A nanobody against the helical flank of a glycosyl transferase domain

The surface covered by this nanobody was a mostly helical patch, where a leucine and a phenylalanine lay among charged side chains, bordered by loops and a strand. It belonged to a glycosyl transferase family 1 domain-containing protein from an Acidobacteriota bacterium. All structures and binding outcomes described here came from computation, and none from experiment.

Target sequence: MPSSFVSRPQVPRPRGAPFTLLWVGRMQPRKALPLALEVLAETKDLNARLLIAGEGEMRGGWENYAKRLNLGDKVEFLGQIPWNEMCRLYQSADALLFTSLRDSFGTQVLEAMGHSLPILTLDHQGVGTFVPSAAGIKVPVTSPRQTLAGLADGIRRLALFPKERRKMGQAALAYAQTQTWERRAERMSNLYAEVHAHSSSS

Starting nanobody: QVQLQESGGGLVQAGGSLRLSCAASGYSVSSLMVGWYRQAPGKEREFVAAITSSGKTTYADSVKGRFTISRDNAKNTVYLQMNSLKPEDTAVYYCAAAPITEIDGEYWGQGTQVTVSS

In silico complex, binder last:
């Protein structure tokens, strides 16, 4: 659950400021950070950067891959970020890039939405089912080349069209608010009632 | 500066077709990402379709199979062919475009009204 909900003011981007993508996750193969690195390489003509929060067994290999792609200072591996500092990171980004190949729903996606971040993600039964179409861009998983092109197009759509990006962020925030502690508590109460009903039947 | 002029809107019966045009000036349309958006009365503006500089197309789920976005580089124009129109397609349709390297570089047309009667 998001620890806070943050609306974004509608202010102009400072001249020359890059479009900032955020990737958050454990660095395990299924999280597929290389796909995010490849997408950034496909959009080098765009003044964009990728901030990478997290650690894991793949970090060294993925740093080396970023070097082979000649991404330079467009990519920053931030390491493990303490929870109390993640709010600033979400607020500094323009969109969350979620490249996991097999996940149902990551807490980082919900947290990013709670900070009014639109979500650029792969469209599979996990996260693709939970992210509302209004809150982001969901890229079909097809051939590797086509999927990569779809993510690159998603980055450009988010970067080039600020009105749509901000509306997606507002929709993301609205969705995150429906996932509050009150909603989770109601769900747990319903589960308790179901368990109690089964216990009393015999 | 990119300037966009939409045309082709109007009144049509359900099941009918319209073709919207978005004529661009100030930039080659082959160097733009161009999208169509729509806004129905009392609703938020929503994405309809987009075409990238490379010609790849993307559609909102609500219009897939009925609408086709295309580009004519010689006429510097992007089209939205709308078939099998439904009353819920009634909206002002906006063309939006941005040069592919310009962050926050969007330009918008004035919009064209599409009304679908039952």
């Amino acid at each position: 659950m998001p620890s806070s909900f943050v609306s974004r003011p509608q202010v102009p981007r400072p001249r020359g400021a890059p479009f900032t993508l955020l990737w958050v996750g454990r660095m395990q193969p299924r999280k597929a950070l290389p796909l995010a690195l490849e997408v950034l390489a496909e959009t080098k003509d765009l003044n964009a950067r990728l901030l990478i929060a997290g650690e894991g067994e793949m970090r060294g290999g993925w740093e080396n891959y970023a070097k082979r792609l000649n991404l330079g200072d467009k990519v920053e591996f931030l390491g493990q970020i303490p929870w109390n500092e993640m709010c600033r990171l979400y607020q500094s980004a323009d969109a969350l890039l979620f490249t996991s190949l097999r996940d149902s729903f990551g807490t980082q996606v919900l947290e990013a939405m709670g900070h009014s971040l639109p979500i650029l993600t792969l469209d599979h039964q996990g996260v693709g089912t939970f992210v509302p179409s209004a809150a982001g861009i969901k890229v079909p998983v097809t051939s590797p080349r086509q999927t990569l092109a779809g993510l690159a197009d998603g980055i450009r759509r988010l970067a080039l069209f600020p009105k749509e990006r901000r509306k997606m962020g507002q929709a993301a925030l609205a969705y995150a608010q429906t996932q509050t502690w009150e909603r989770r508590a109601e769900r747990m109460s319903n589960l308790y009632a179901e368990v109690h009903a089964h216990s009393s039947s015999s | 500066q990119v300037q966009l002029q939409e045309s082709g809107g109007g009144l049509v019966q359900a099941g009918g077709s319209l073709r919207l045009s978005c004529a661009a000036s100030g930039y080659s349309v082959s160097s733009l990402m161009v999208g169509w958006y729509r806004q129905a009365p009392g609703k938020e503006r929503e994405f309809v379709a987009a075409i990238t500089s490379s010609g790849k197309t993307t559609y909102a789920d609500s219009v897939k199979g009925r609408f086709t976005i295309s580009r004519d580089n010689a006429k510097n124009t992007v089209y939205l062919q709308m078939n099998s129109l439904k009353p819920e397609d009634t909206a002002v349709y906006y063309c939006a475009a941005a040069p592919i390297t310009e962050i926050d570089g969007e330009y918008w047309g004035q919009g064209t009204q599409v009304t679908v009667s039952s």

Residues were numbered sequentially along each chain, not by an antibody scheme. Of the nanobody's three binding loops, CDR1 lay against target Leu160, Phe161 and two nearby arginines, CDR2 faced target Asp153, and CDR3 ran across the helical patch to the adjoining loops. Each step made one or more substitutions in the current lead, the best nanobody up to that point.

1. The first substitution was proline 99 to lysine, in CDR3, where the proline only grazed target Leu160. The modelled complex appeared far less stable than the starting one, which remained the lead. Lysine made the same marginal contact, but binder Ile100 lost its backbone hydrogen bond to target Arg156, and binder Thr101 and Ile103 lost their packing on target Asp45 and Leu46, respectively. The rigid proline probably held its neighbours in position.

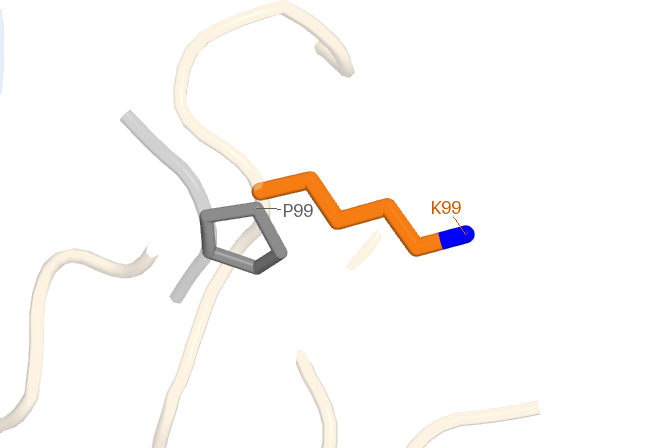
Proline 99 to lysine, with no target residue near enough to draw; close-ups show old side chains in gray, new ones in orange and target residues in blue. The close-ups each come from a single predicted structure, whose polar contacts are dashed; the text goes by what most predictions agree on, which may be fewer bonds.

2. Threonine 52 to serine removed a methyl group from a CDR2 residue that rested against target Asp153. Predicted binding moved upward, and the variant became the current lead. Serine made only glancing contact with the aspartate, which suggested that less bulk was welcome beside this charged group.

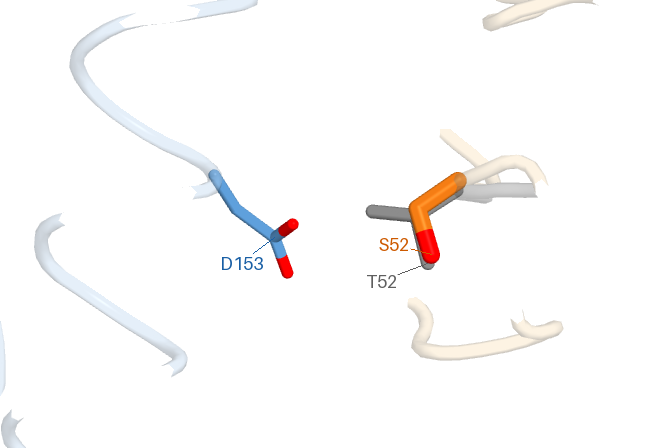
Threonine 52 to serine, beside target Asp153.

3. Aspartate 104 to phenylalanine replaced a CDR3 residue that formed salt bridges with target Arg13 and Arg165, shared a backbone hydrogen bond with target Ala159 and lay against target Pro162. Predicted affinity fell sharply, and the lead was kept. No reliable bound arrangement emerged, plausibly because a bulky, neutral ring left both arginines without their countercharge.

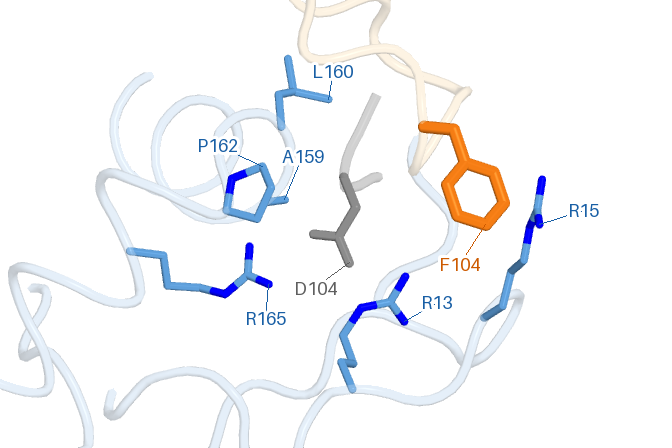
Aspartate 104 to phenylalanine, overlaid on the earlier pose, with target Arg13, Pro162 and Arg165.

4. Lysine 56 to serine shortened a CDR2 side chain that had originally formed a salt bridge with target Asp153, but now only brushed it and target Gly150. The modelled complex appeared more stable, and Ser56 joined Ser52 in the lead. Serine formed a hydrogen bond to the aspartate, probably at less cost in flexibility than fixing a long lysine in place.

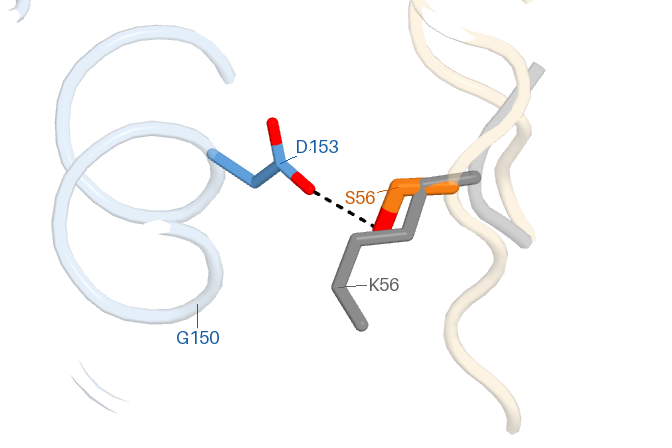
Lysine 56 to serine, with target Gly150 and Asp153.

5. This step combined alanine 96 to leucine, isoleucine 103 to valine and aspartate 104 to methionine, all in CDR3. On the target, the alanine touched Phe161, the isoleucine touched Phe19 and Asn47, and the aspartate bridged Arg13 and Arg165. Predicted binding moved far downward, and none was retained. The variant could not be placed with confidence. Loss of the salt bridges was a likely cause, though the three effects could not be separated.

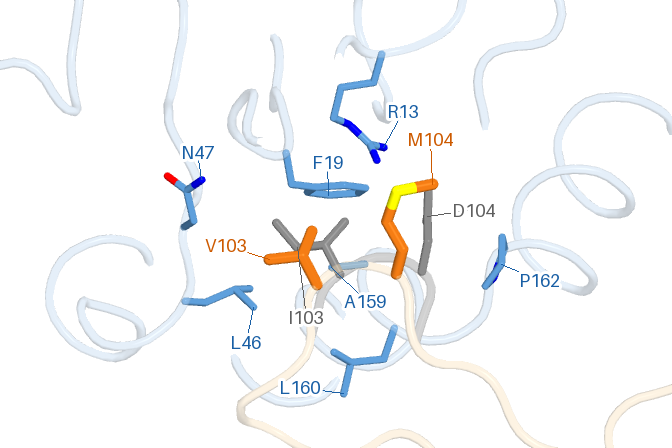
Isoleucine 103 to valine and aspartate 104 to methionine, overlaid on the earlier pose, with target Arg13, Phe19 and Asn47.

6. Serine 52 to tyrosine put a ring where the lead scarcely reached target Asp153. Predicted affinity went down, so serine stayed. Tyrosine packed against the aspartate, while binder Met33 lost its own contact with it. As in step 2, the smaller residue was favored, perhaps because bulk here disturbed neighbouring packing.

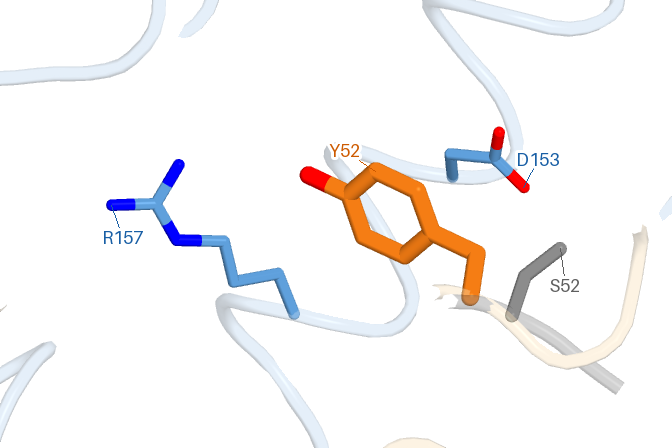
Serine 52 to tyrosine, with target Asp153 and Arg157.

7. Alanine 97 to leucine, threonine 101 to glutamate and isoleucine 103 to glutamate were made together in CDR3. The alanine grazed target Phe161, the threonine lay against target Asp45, and the isoleucine met target Phe19 and Asn47. The modelled complex appeared far less stable, and the lead stood. No dependable structure resulted. Crowding, repulsion from target Asp45 and a charge beside target Phe19 were all possible contributors.

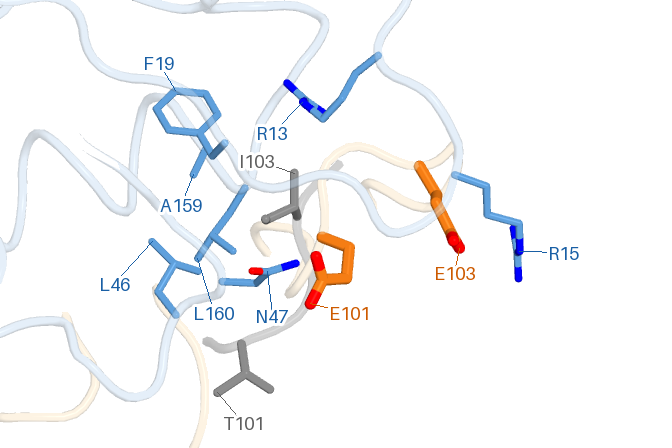
Isoleucine 103 to glutamate and threonine 101 to glutamate, overlaid on the earlier pose, with target Phe19, Leu46 and Asn47.

8. Methionine 33 to phenylalanine, in CDR1, came with isoleucine 100 to threonine and isoleucine 103 to valine. The methionine contacted target Asp153, Arg156, Arg157, Leu160 and Phe161. Binder Ile100 bonded through its backbone to target Arg156, and binder Ile103 touched target Phe19 and Asn47. Predicted binding moved upward, and all three entered the lead. Positions 33 and 100 kept their partners, while valine added target Arg13 and Leu46 to those of position 103. An aromatic ring may have suited the nonpolar residues and arginines, or valine may have seated better, but neither effect was isolated.

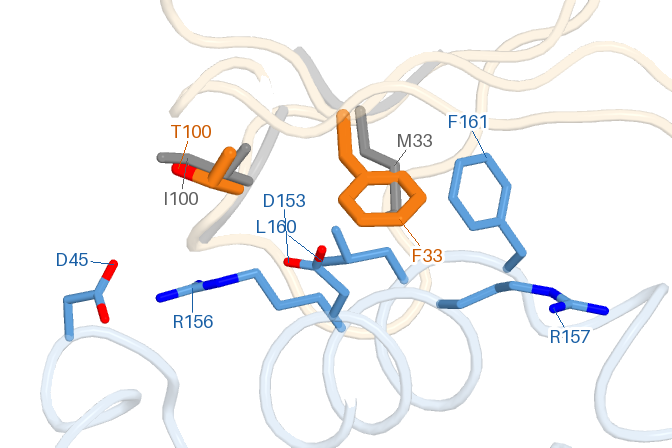
Methionine 33 to phenylalanine and isoleucine 100 to threonine, with target Arg156, Arg157, Leu160 and Phe161.

9. Phenylalanine 33 to glutamate was joined by serine 56 to alanine and glutamate 106 to aspartate. The ring covered the helical patch, and the serine bonded to target Asp153. Binder Glu106, in CDR3, lay along target residues 161 to 163 and bonded to the backbones of target Leu160 and Lys163. Predicted affinity dropped steeply, and the set was discarded. No trustworthy pose was found; lost ring packing, a missing hydroxyl and a shorter reach could each have mattered.

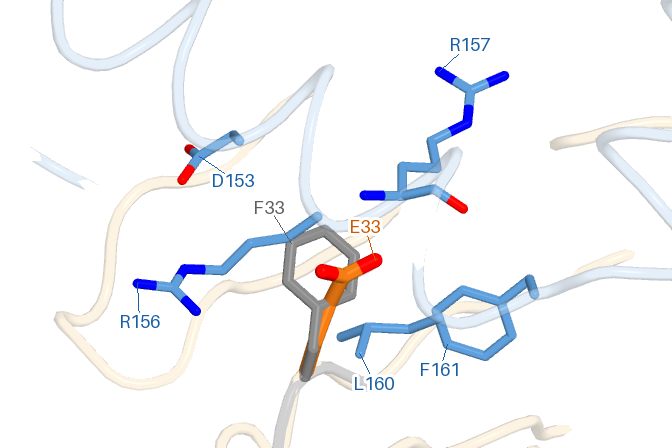
Phenylalanine 33 to glutamate, overlaid on the earlier pose, with target Asp153, Leu160 and Phe161.

10. Aspartate 104 to serine put a small polar residue in place of the partner of target Arg13 and Arg165. The modelled complex appeared far less stable, so aspartate remained. The binding geometry was uncertain. Since serine added no bulk, this result and step 3 together pointed to the lost negative charge.

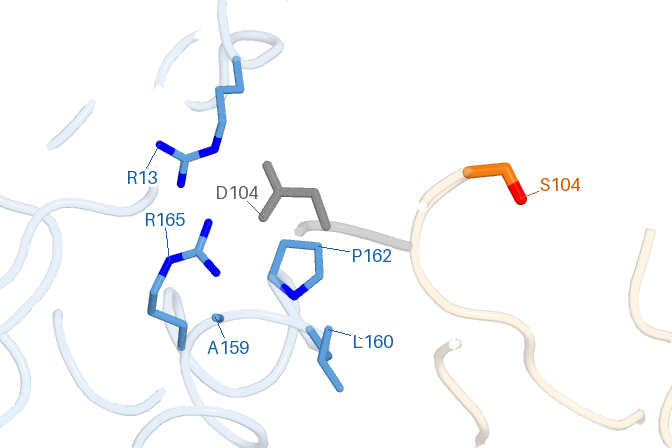
Aspartate 104 to serine, overlaid on the earlier pose, with target Arg13, Ala159 and Arg165.

11. Threonine 100 to leucine, valine 103 to methionine and glutamate 106 to glutamine altered CDR3 where it met target Arg156, the site around target Phe19, and target residues 160 to 163, respectively. Predicted binding moved far downward, leaving the lead unchanged. With no reliable placement, the contacts could not show which substitution was responsible.

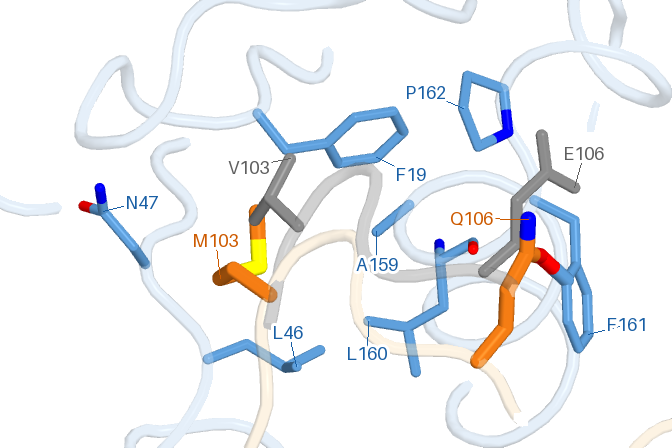
Valine 103 to methionine and glutamate 106 to glutamine, with target Phe19, Leu46, Leu160 and Phe161.

12. Alanine 98 to tyrosine enlarged a CDR3 residue whose methyl group sat against target Leu160 and Phe161. Predicted affinity was much lower, and alanine was kept. No convincing complex emerged, most likely because this close approach left no room for a ring.

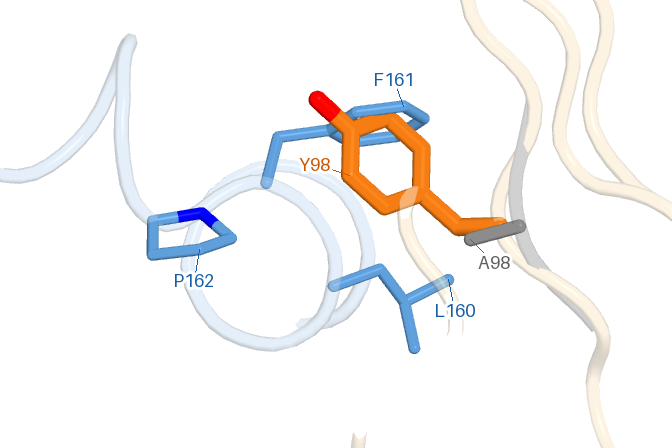
Alanine 98 to tyrosine, overlaid on the earlier pose, with target Leu160, Phe161 and Pro162.

13. Valine 103 to glutamate changed the residue nestled among target Arg13, Phe19, Leu46 and Asn47. The modelled complex appeared far less stable, and valine stayed. The new contacts could not be established. Despite the nearby arginine, a carboxylate probably paid too much for shedding water beside the phenylalanine and leucine.

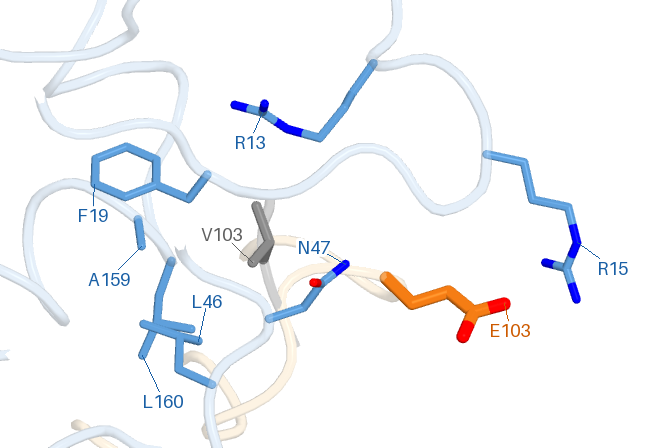
Valine 103 to glutamate, overlaid on the earlier pose, with target Arg13, Phe19, Leu46 and Asn47.

14. Serine 56 to aspartate accompanied threonine 100 to valine and glycine 105 to serine. The original serine bonded to target Asp153, and the two CDR3 residues used their backbones to bond to target Arg156 and Leu160, respectively. Predicted binding moved downward, and the lead was retained. Both backbone bonds survived, valine packed against target Arg156, and binder Arg45 gained a backbone hydrogen bond with target Lys167. However, binder Asp56 now sat close to target Asp153, and their repulsion may have outweighed those gains, although a cost from replacing glycine could not be excluded.

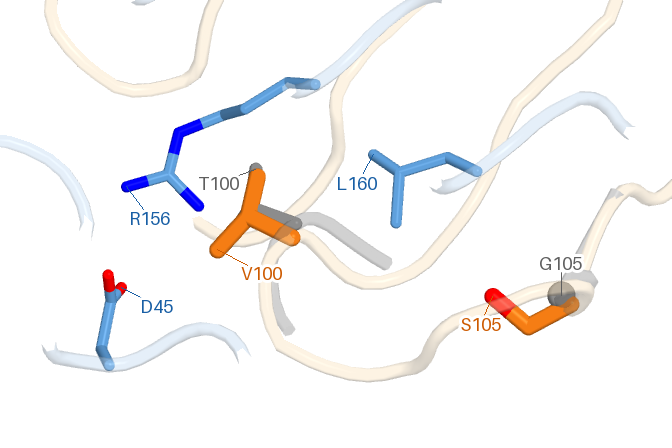
Threonine 100 to valine and glycine 105 to serine, with target Asp45, Arg156 and Leu160.

15. Threonine 100 to glutamate added a charge where the binder's backbone bonded to target Arg156. Predicted affinity was essentially flat, and threonine stayed. Glutamate kept that bond and added packing and a salt bridge with the arginine, while binder Trp108 gained contact with target Lys163. The new carboxylate also approached target Asp45, whose like charge may have cancelled the benefit.

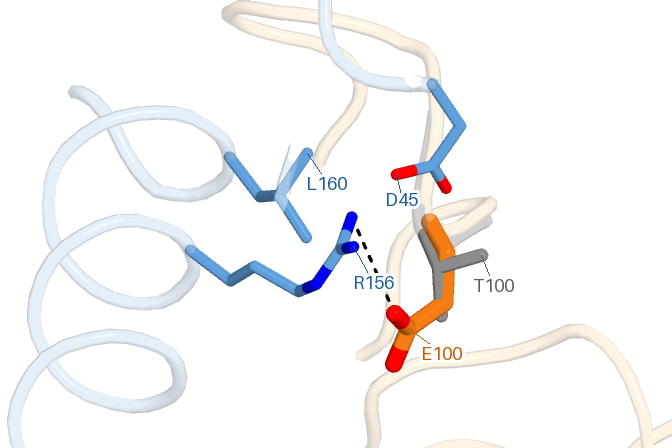
Threonine 100 to glutamate, with target Asp45, Arg156 and Leu160.

16. Glutamate 102 to arginine, aspartate 104 to lysine and glycine 105 to serine were combined in CDR3. On the target, the glutamate skimmed Leu46 and Leu160, the aspartate paired with Arg13 and Arg165, and the glycine bonded to the backbone of Leu160. The modelled complex appeared far less stable, and none was adopted. Its arrangement was unresolved. A lysine facing two arginines offered a likely explanation, though the other substitutions may have contributed.

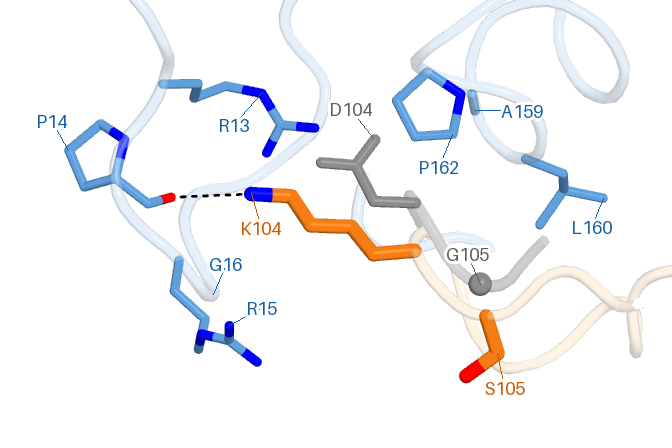
Aspartate 104 to lysine and glycine 105 to serine, overlaid on the earlier pose, with target Arg13, Arg15 and Leu160.

17. Threonine 100 to valine, now made alone, exchanged a hydroxyl for a methyl on the residue whose backbone bonded to target Arg156. Predicted binding moved neither up nor down appreciably, and the lead was kept. Valine preserved the bond and added packing on the arginine, suggesting that the backbone mattered most here, and that the decline in step 14 involved the other substitutions.

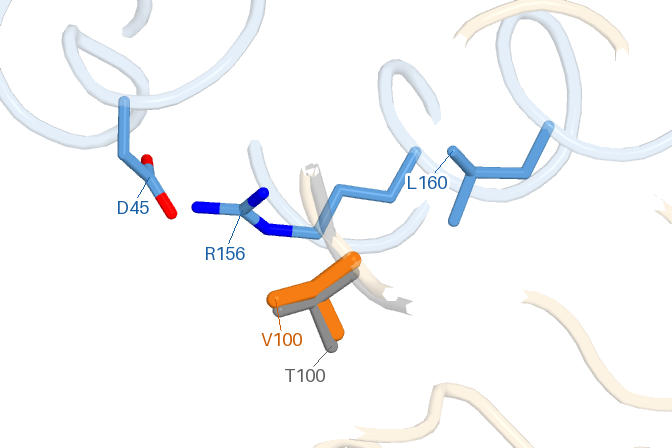
Threonine 100 to valine, with target Asp45, Arg156 and Leu160.

The best design overall came from step 8 and differed from the start by Phe33, Ser52, Ser56, Thr100 and Val103. It was predicted to bind far better than the starting nanobody, with a confidently modelled interface.

Final nanobody: QVQLQESGGGLVQAGGSLRLSCAASGYSVSSLFVGWYRQAPGKEREFVAAISSSGSTTYADSVKGRFTISRDNAKNTVYLQMNSLKPEDTAVYYCAAAPTTEVDGEYWGQGTQVTVSS

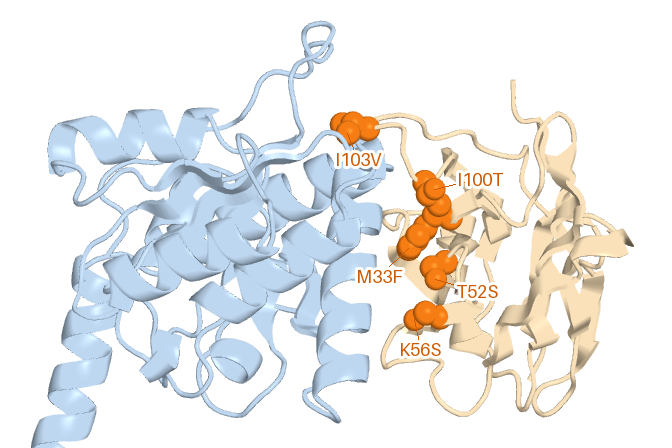
The whole final complex, with the target in pale blue, the binder in pale orange and side chains that differ from the start as orange spheres.

Against this target, the predictions favored a binder with aspartate at 104, paired with target Arg13 and Arg165, and a compact nonpolar residue at 103, beside target Phe19 and Leu46. They favored keeping alanine at 98 and proline at 99, in a loop that bonded to the backbone of target Leu160 through binder Gly105 and Glu106. The preferred design covered target Leu160 and Phe161 with a large nonpolar side chain at 33 and faced target Asp153 with small serines at 52 and 56. Its framework residues Tyr37, Glu44 and Phe47 met target Glu164, Lys167 and Arg157, respectively, but were never varied. Binder position 100 accepted threonine, valine or glutamate about equally.

The predictions argued against removing the binder's charge at 104, replacing its proline at 99 with lysine, adding bulk at 52 or 98, and placing an acid at 103. Acids at 33 and 56 also looked unfavorable, though they were tried only alongside other substitutions.